# Fitting a Minibinder to Ribosomal Protein bL25

A phenylalanine, with its flat, oily ring, sits on one of the strands of our target, the large ribosomal subunit protein bL25 from Porphyromonas gingivalis. What should a binder offer a protein like this? Here we compare variants of an 80-residue helical minibinder.

Target sequence: MKTFQLTGTPRAEFGKKAAKAIRKEDQIPAVLYGGKGEGVNFIVSQDAVRNLIYSPEIFLVELTVEGSGSYKAILKEIQFHPVTDRIIHIDFLQVTDEKPVVMEVPVVLTGHAEGVKAGGKLSLEMRKLKVKALYSEIPEKLDIDVSDLQLGKTIQVGELHFEGLTLMNAKNAVVCAVKLTRAARGAAVKKQ

Starting binder: GWDWWDRYYWLARWMRRQARRLLRERPPRLDYRELRRLLREIRRLLRMHRRGEAVQDYEYFYRRLTEAYEMVERFLREAQ

The predicted pose of the binder on its target:
Amino acid sequence: MKTFQLTGTPRAEFGKKAAKAIRKEDQIPAVLYGGKGEGVNFIVSQDAVRNLIYSPEIFLVELTVEGSGSYKAILKEIQFHPVTDRIIHIDFLQVTDEKPVVMEVPVVLTGHAEGVKAGGKLSLEMRKLKVKALYSEIPEKLDIDVSDLQLGKTIQVGELHFEGLTLMNAKNAVVCAVKLTRAARGAAVKKQ
Amino acid sequence: GWDWWDRYYWLARWMRRQARRLLRERPPRLDYRELRRLLREIRRLLRMHRRGEAVQDYEYFYRRLTEAYEMVERFLREAQ
């Protein structure tokens, strides 16, 4: 898992008025939770988190909060303002070497599907999978070889195996499929 | 957790808002012809996402979104 360096400043004031003041300065209130104590409240700039939030990659966040300490964390939740589309709050979960975490890991389809050669269209139904593992064991992506995927067939979560990882999604959830195209369906109907 | 795929939609909406504002306010030194082209591209990316087309070619969508974002940031810096 790639690392992302993030520095925050401690938050001195709380409440609705204080949060609005932070956001007016292009700052975002954030919290780090999941450690042994109460959560660590801090502030980050919009610029500081841009490449963390608007990336398809997952990161181990190496967080330094001035005057508080350094932590290993993962990005857990983001609140967006429904009107302005600004980031208004971020939740980070502290991680340890001994406690598994659940992360959503991007799926990458590999190979050239037989169903696509036969005129179907490859469709990715789940862009990510929920993985439970130690943070150090979580890969940057999950490769799924679709070479043998036939026209009209699917791959479900229960058919997938990744060494050392536990998939948390429902086993019957469809990850990808090769679907009939409109043209292929029309041709099949006419042959009858 | 939060669906990080939806973050691209929020970013694209924010970018559209900035481009529309700059075109309305007309600060000096901006290339408004390029800015109008940028706004059209942002709107196209929003349509791709809404129609589900971005899921089928996410690398293309992400690359174009990142390029548009860098251009928006450049325009905002030039407008200061």

Every complex described is a prediction, and every effect on binding is computed from those structures rather than measured. Each step mutates the best design so far and is compared with it. Mutations always refer to the binder.

## Step 1: R7M, W10F, L11Y

Arg7, Trp10 and Leu11 lie in the binder's first helix. They have no assignable contacts, because the starting design has no reliable position on the target.

The calculation disfavors this variant. It also fails to settle on the target, so contacts cannot explain the difference. The starting design stays.

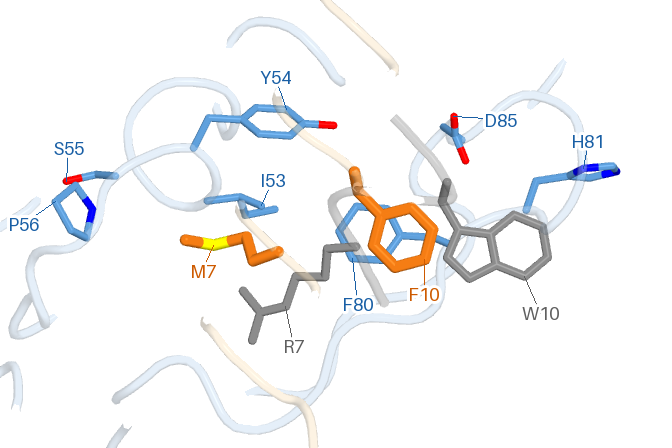
R7M and W10F near target Tyr54, Phe80 and Asp85, with old side chains in gray, new ones in orange and target residues in blue. Each close-up shows one of several predicted models, with close polar atoms joined by dashes; the description keeps to bonds found in a majority of the models.

## Step 2: W2F, W10Y

Two binder tryptophans without defined partners become smaller aromatics: Trp2 in the opening loop and Trp10 in the first helix.

By the model, this design is more likely to bind, and both mutations carry forward. Phe2 rests against target Glu77, Ile78 and Phe80 and forms a backbone-to-backbone hydrogen bond with Lys76. Binder Tyr10 also meets target Phe80. The rings plausibly cover a hydrophobic patch together, though neither can take sole credit.

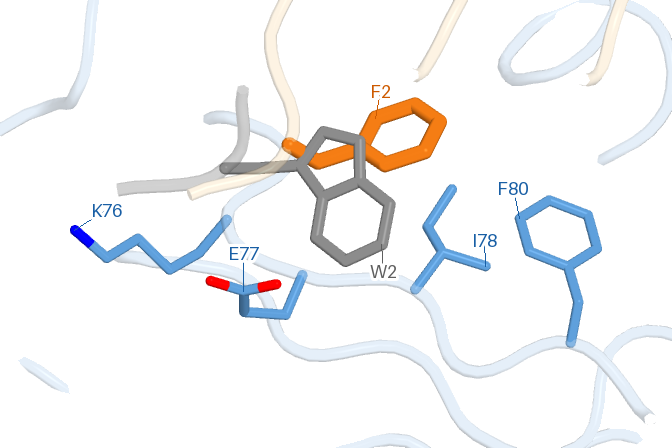
W2F beside target Lys76, Glu77, Ile78 and Phe80, with the old binder overlaid on the new pose.

## Step 3: Y8N, V55Y, Y58W

Tyr8, in the first helix, touches target Pro56 and hydrogen-bonds to its backbone. Loop residue Val55 pairs backbones with target Leu109 and touches Leu124. In the third helix, Tyr58 lies against target Val108 and Lys141.

Predicted binding is about unchanged, and the mutations are dropped. The binder shifts: Asn8 has no steady partner, Tyr55 adds packing and a hydrogen bond with target Arg127, and Trp58 keeps the same neighbors. Gains and losses may cancel.

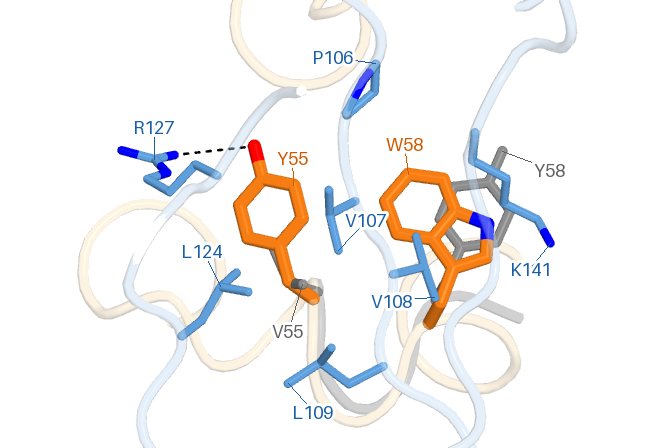
V55Y and Y58W with target Val108, Leu109, Leu124, Arg127 and Lys141.

## Step 4: G1K, W5D

The backbone of the binder's terminal Gly1 hydrogen-bonds to target Glu104, while Trp5, in the first helix, leans on target Arg127.

This pair is expected to reduce affinity and is set aside. The binder sits differently, with Lys1 lacking a stable contact and Asp5 forming salt bridges to target Arg127 and Lys128. New charge pairs apparently do not make up for the rearrangement.

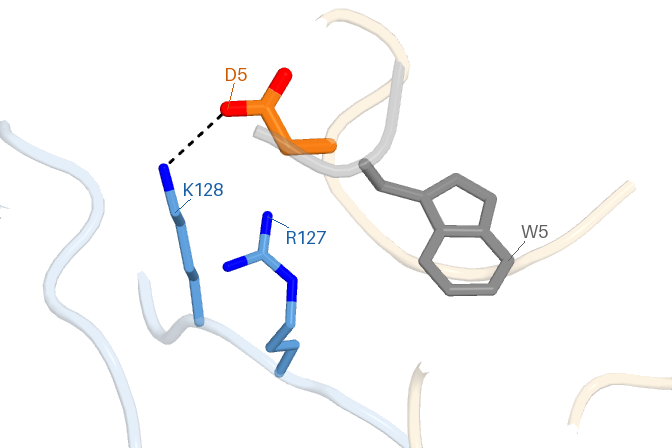
W5D with target Arg127 and Lys128, the old binder overlaid on the new pose.

## Step 5: F2W, W4M, Y10R

Binder Phe2 and Tyr10 share target Phe80. Trp4, early in the first helix, touches target Pro106 and Val108 and hydrogen-bonds to the backbone of Glu140.

The calculation strongly favors this variant, making it the best design so far. Trp2 spans target Ile53, Leu75, Ile78 and Phe80 while keeping the bond to Lys76. Met4 lies against target Glu140 and Lys141, and Arg10 touches target Phe80 and forms a salt bridge with Asp85.

Broader hydrophobic coverage and charge pairing may both help. The starting design also has Trp2, however, so that ring alone is not enough.

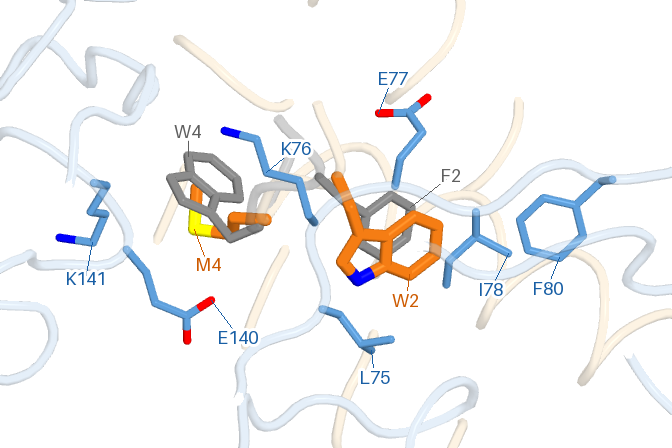
F2W and W4M with target Leu75, Ile78, Phe80, Glu140 and Lys141.

## Step 6: R10W, R13K, V55A

Arg10 and Arg13, a helical turn apart, both pair with target Asp85, and Arg10 also touches Phe80. Binder Val55 now only grazes the target around Leu109.

The model sees little difference, so nothing carries forward. Trp10 covers target Phe80 and Asp85, Lys13 preserves its salt bridge, and Ala55 pairs backbones with target Leu109. Binder Arg17 loses its bonds to target Tyr54 and Asp85, perhaps offsetting the gains.

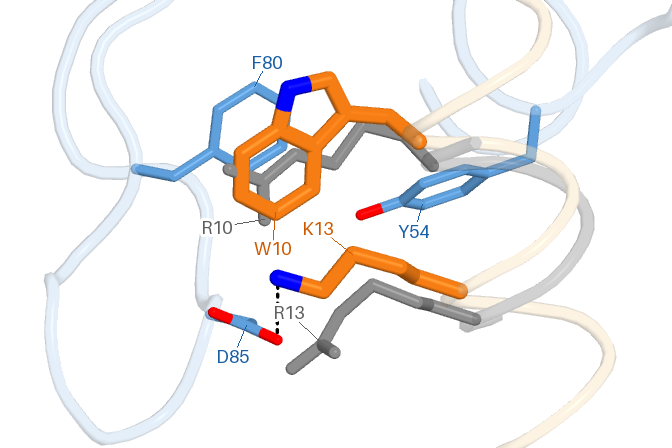
R10W and R13K beside target Tyr54, Phe80 and Asp85.

## Step 7: W2V, E73Q

Binder Trp2 covers the target's hydrophobic patch, while Glu73, in the third helix, just brushes target Arg50.

Affinity is expected to fall sharply, and the variant is discarded. Val2 keeps the backbone bond to target Lys76 but no longer reaches Ile53, Ile78 or Phe80. Binder Gln73 remains peripheral. Losing the large ring is the likelier cause, although the two mutations are not separated.

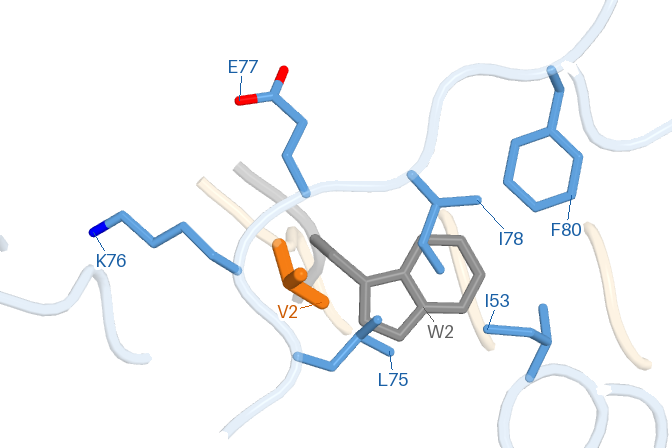
W2V among target Ile53, Leu75, Lys76, Ile78 and Phe80.

## Step 8: G1K, D3Y, R17Y

Gly1 now bonds through its backbone to target Glu77. Asp3, in the same loop, touches target Pro106 and pairs with Lys128. From the first helix, Arg17 bonds to target Tyr54 and Asp85.

By the model, the result is far less likely to bind, and it is not kept. No reliable arrangement emerges. Removing two salt bridges could be responsible, but there are no new contacts to check this against.

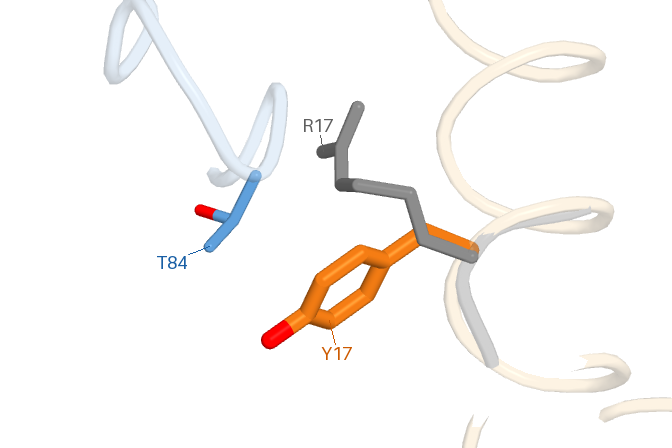
R17Y near target Thr84, with the old binder overlaid on the new pose.

## Step 9: M4R, R7K

Met4 rests on target Glu140 and Lys141. Arg7 hydrogen-bonds to the target backbone at Ser55 and Pro56, touches Glu57 and Ile58, and forms a salt bridge with Glu140.

These mutations are strongly disfavored by the calculation and left behind. The binder shifts, with Arg4 pairing with target Glu104 and Lys7 bonding to the target backbone at Ile53 and Ser55. Both positive side chains lie near target Lys128, suggesting repulsion. Lysine probably also cannot reproduce the network made by arginine's broad, branched tip.

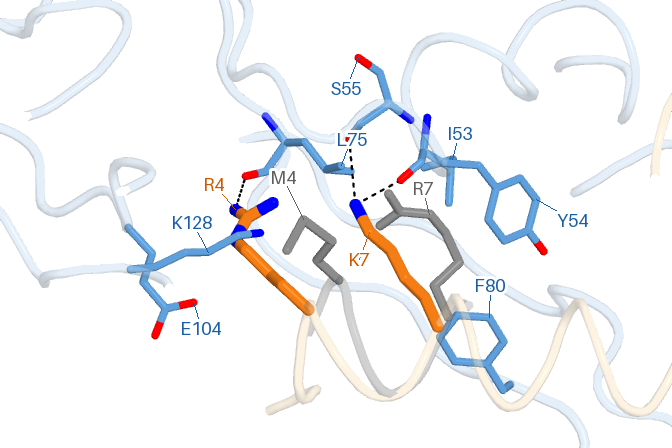
M4R and R7K with target Ile53, Ser55, Glu104 and Lys128, the old binder overlaid on the new pose.

## Step 10: G1S, R10W, R13K

Gly1 bonds to target Glu77, Arg10 touches target Phe80, and both arginines pair with target Asp85.

A slight enhancement of affinity is expected, and this becomes the best design so far. Ser1 keeps the backbone bond, Trp10 lies across target Phe80 and Asp85, and Lys13 retains its salt bridge. Binder Val55 regains its backbone bond to target Leu109, and binder Gln56 meets target Leu122. Step 6 makes very similar contacts, so they do not clearly explain this small advantage.

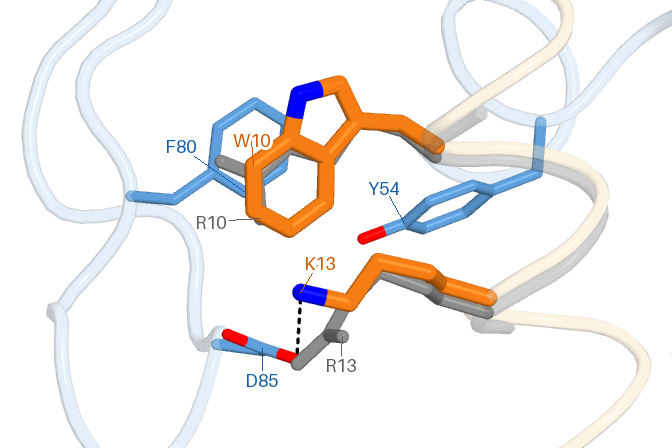
R10W and R13K with target Tyr54, Phe80 and Asp85.

## Step 11: D3T, W10Y, V55Q

Asp3 touches target Pro106 and pairs with Lys128. Trp10 covers target Phe80 and Asp85, and Val55 holds target Leu109 and Leu124.

The model rates binding much less likely, so the previous design stands. Thr3 keeps only target Pro106, Tyr10 keeps only target Phe80, and Gln55 merely skims target Val108. Binder Trp2 also loses part of its patch. Since Tyr10 appears in a favored variant in step 2, the lost salt bridge and loosened loop are the stronger suspects.

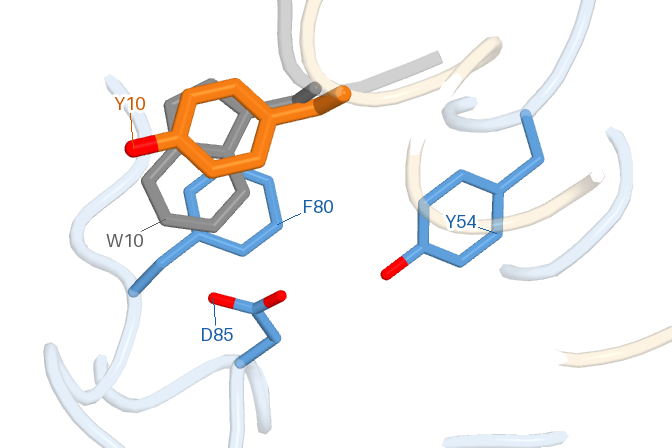
W10Y beside target Tyr54, Phe80 and Asp85.

## Step 12: W10Y, V55E, Q56P

Trp10 again starts on target Phe80 and Asp85. Loop neighbors Val55 and Gln56 together contact target Leu109, Leu122 and Leu124.

The calculation heavily disfavors this combination, which is dropped. The binder can no longer be placed reliably. A charge beside leucines and a backbone-restricting proline could each disturb the loop, though that is an inference from chemistry alone.

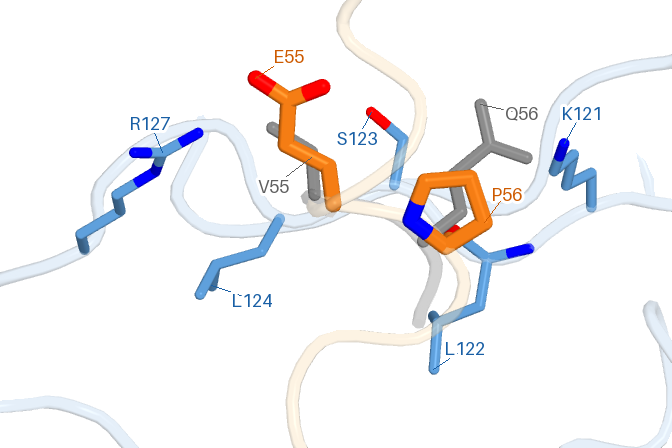
V55E and Q56P near target Leu122, Leu124 and Arg127, with the old binder overlaid on the new pose.

## Step 13: W2F, W10Q

Both binder tryptophans touch target Phe80. Trp2 also reaches target Ile53, Leu75 and Ile78, and Trp10 reaches target Asp85.

Expected affinity stays about level, and the tryptophans are retained. Phe2 misses target Ile53 but covers most of the patch, while Gln10 still touches target Phe80. Position 2 seems able to use either ring, and position 10 need not be aromatic.

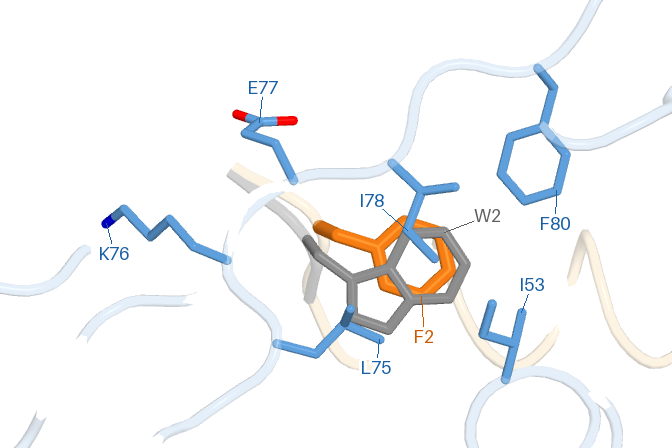
W2F among target Ile53, Leu75, Glu77, Ile78 and Phe80.

## Step 14: S1K, L11H, V55S

Ser1 bonds to target Glu77, Leu11 nestles against target Tyr54, Ser55 and Pro56, and Val55 meets target Leu109 and Leu124.

A large loss of affinity is predicted, and the mutations are not adopted. With no dependable complex to inspect, the cause is uncertain. Making two hydrophobic contact residues polar may contribute, as may binder Lys1.

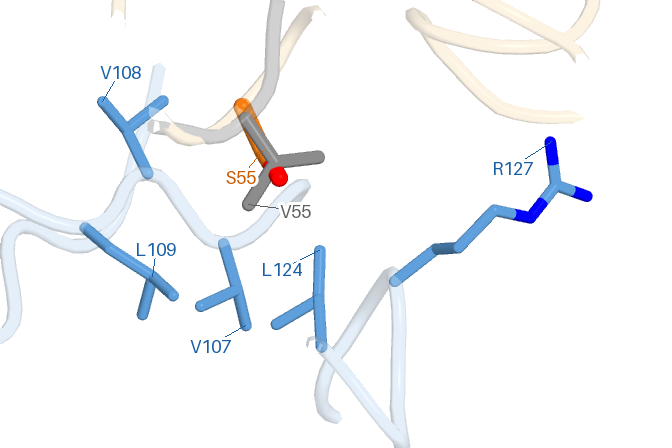
V55S near target Val108, Leu109 and Leu124.

## The final design: G1S, W4M, R13K

The design from step 10 is the best overall, with a confidently predicted interface, and the calculation favors it far above the start. Positions 2 and 10 have returned to tryptophan, leaving G1S, W4M and R13K as the net mutations.

Final binder: SWDMWDRYYWLAKWMRRQARRLLRERPPRLDYRELRRLLREIRRLLRMHRRGEAVQDYEYFYRRLTEAYEMVERFLREAQ

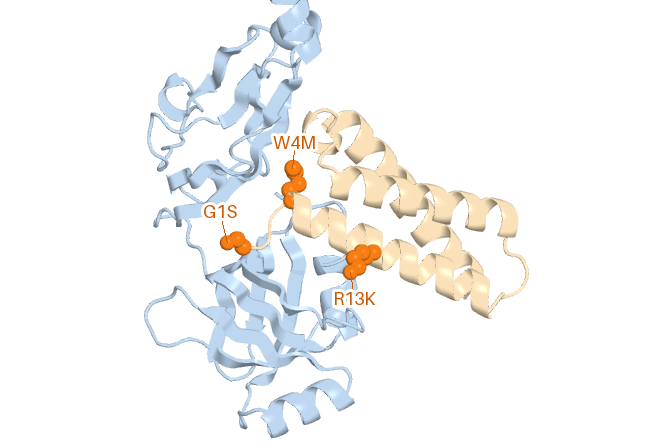
The final complex, with the target in pale blue, the binder in pale orange and side chains that differ from the start as orange spheres.

## What this target wants

The predictions favor an aromatic ring at binder position 2, covering target Leu75, Ile78 and Phe80 while the backbone pairs with Lys76. Nearby, they favor Asp3 facing target Lys128, Met4 against target Pro106, Glu140 and Lys141, and Arg7 linking the target's Pro56 loop to Glu140.

Position 10 is more permissive, with tryptophan, arginine and glutamine all meeting target Phe80 in well-ranked designs. Either lysine or arginine at position 13 pairs with target Asp85. Hydrophobic Leu11 and Trp14 cover target Tyr54, and the binder loop at positions 55 and 56 meets the target's leucines, with valine, alanine or tyrosine at 55 able to keep the backbone bond. The third helix adds Tyr58 on target Val108, Thr66 and Tyr69 on target Pro56, and Glu73 opposite target Arg50.

The predictions disfavor variants with lysine at position 1, valine at 2, no acid at 3, positive charge crowded near target Lys128, or glutamate, glutamine or serine at 55. Each of these comes with other mutations, so they are patterns to avoid rather than isolated causes.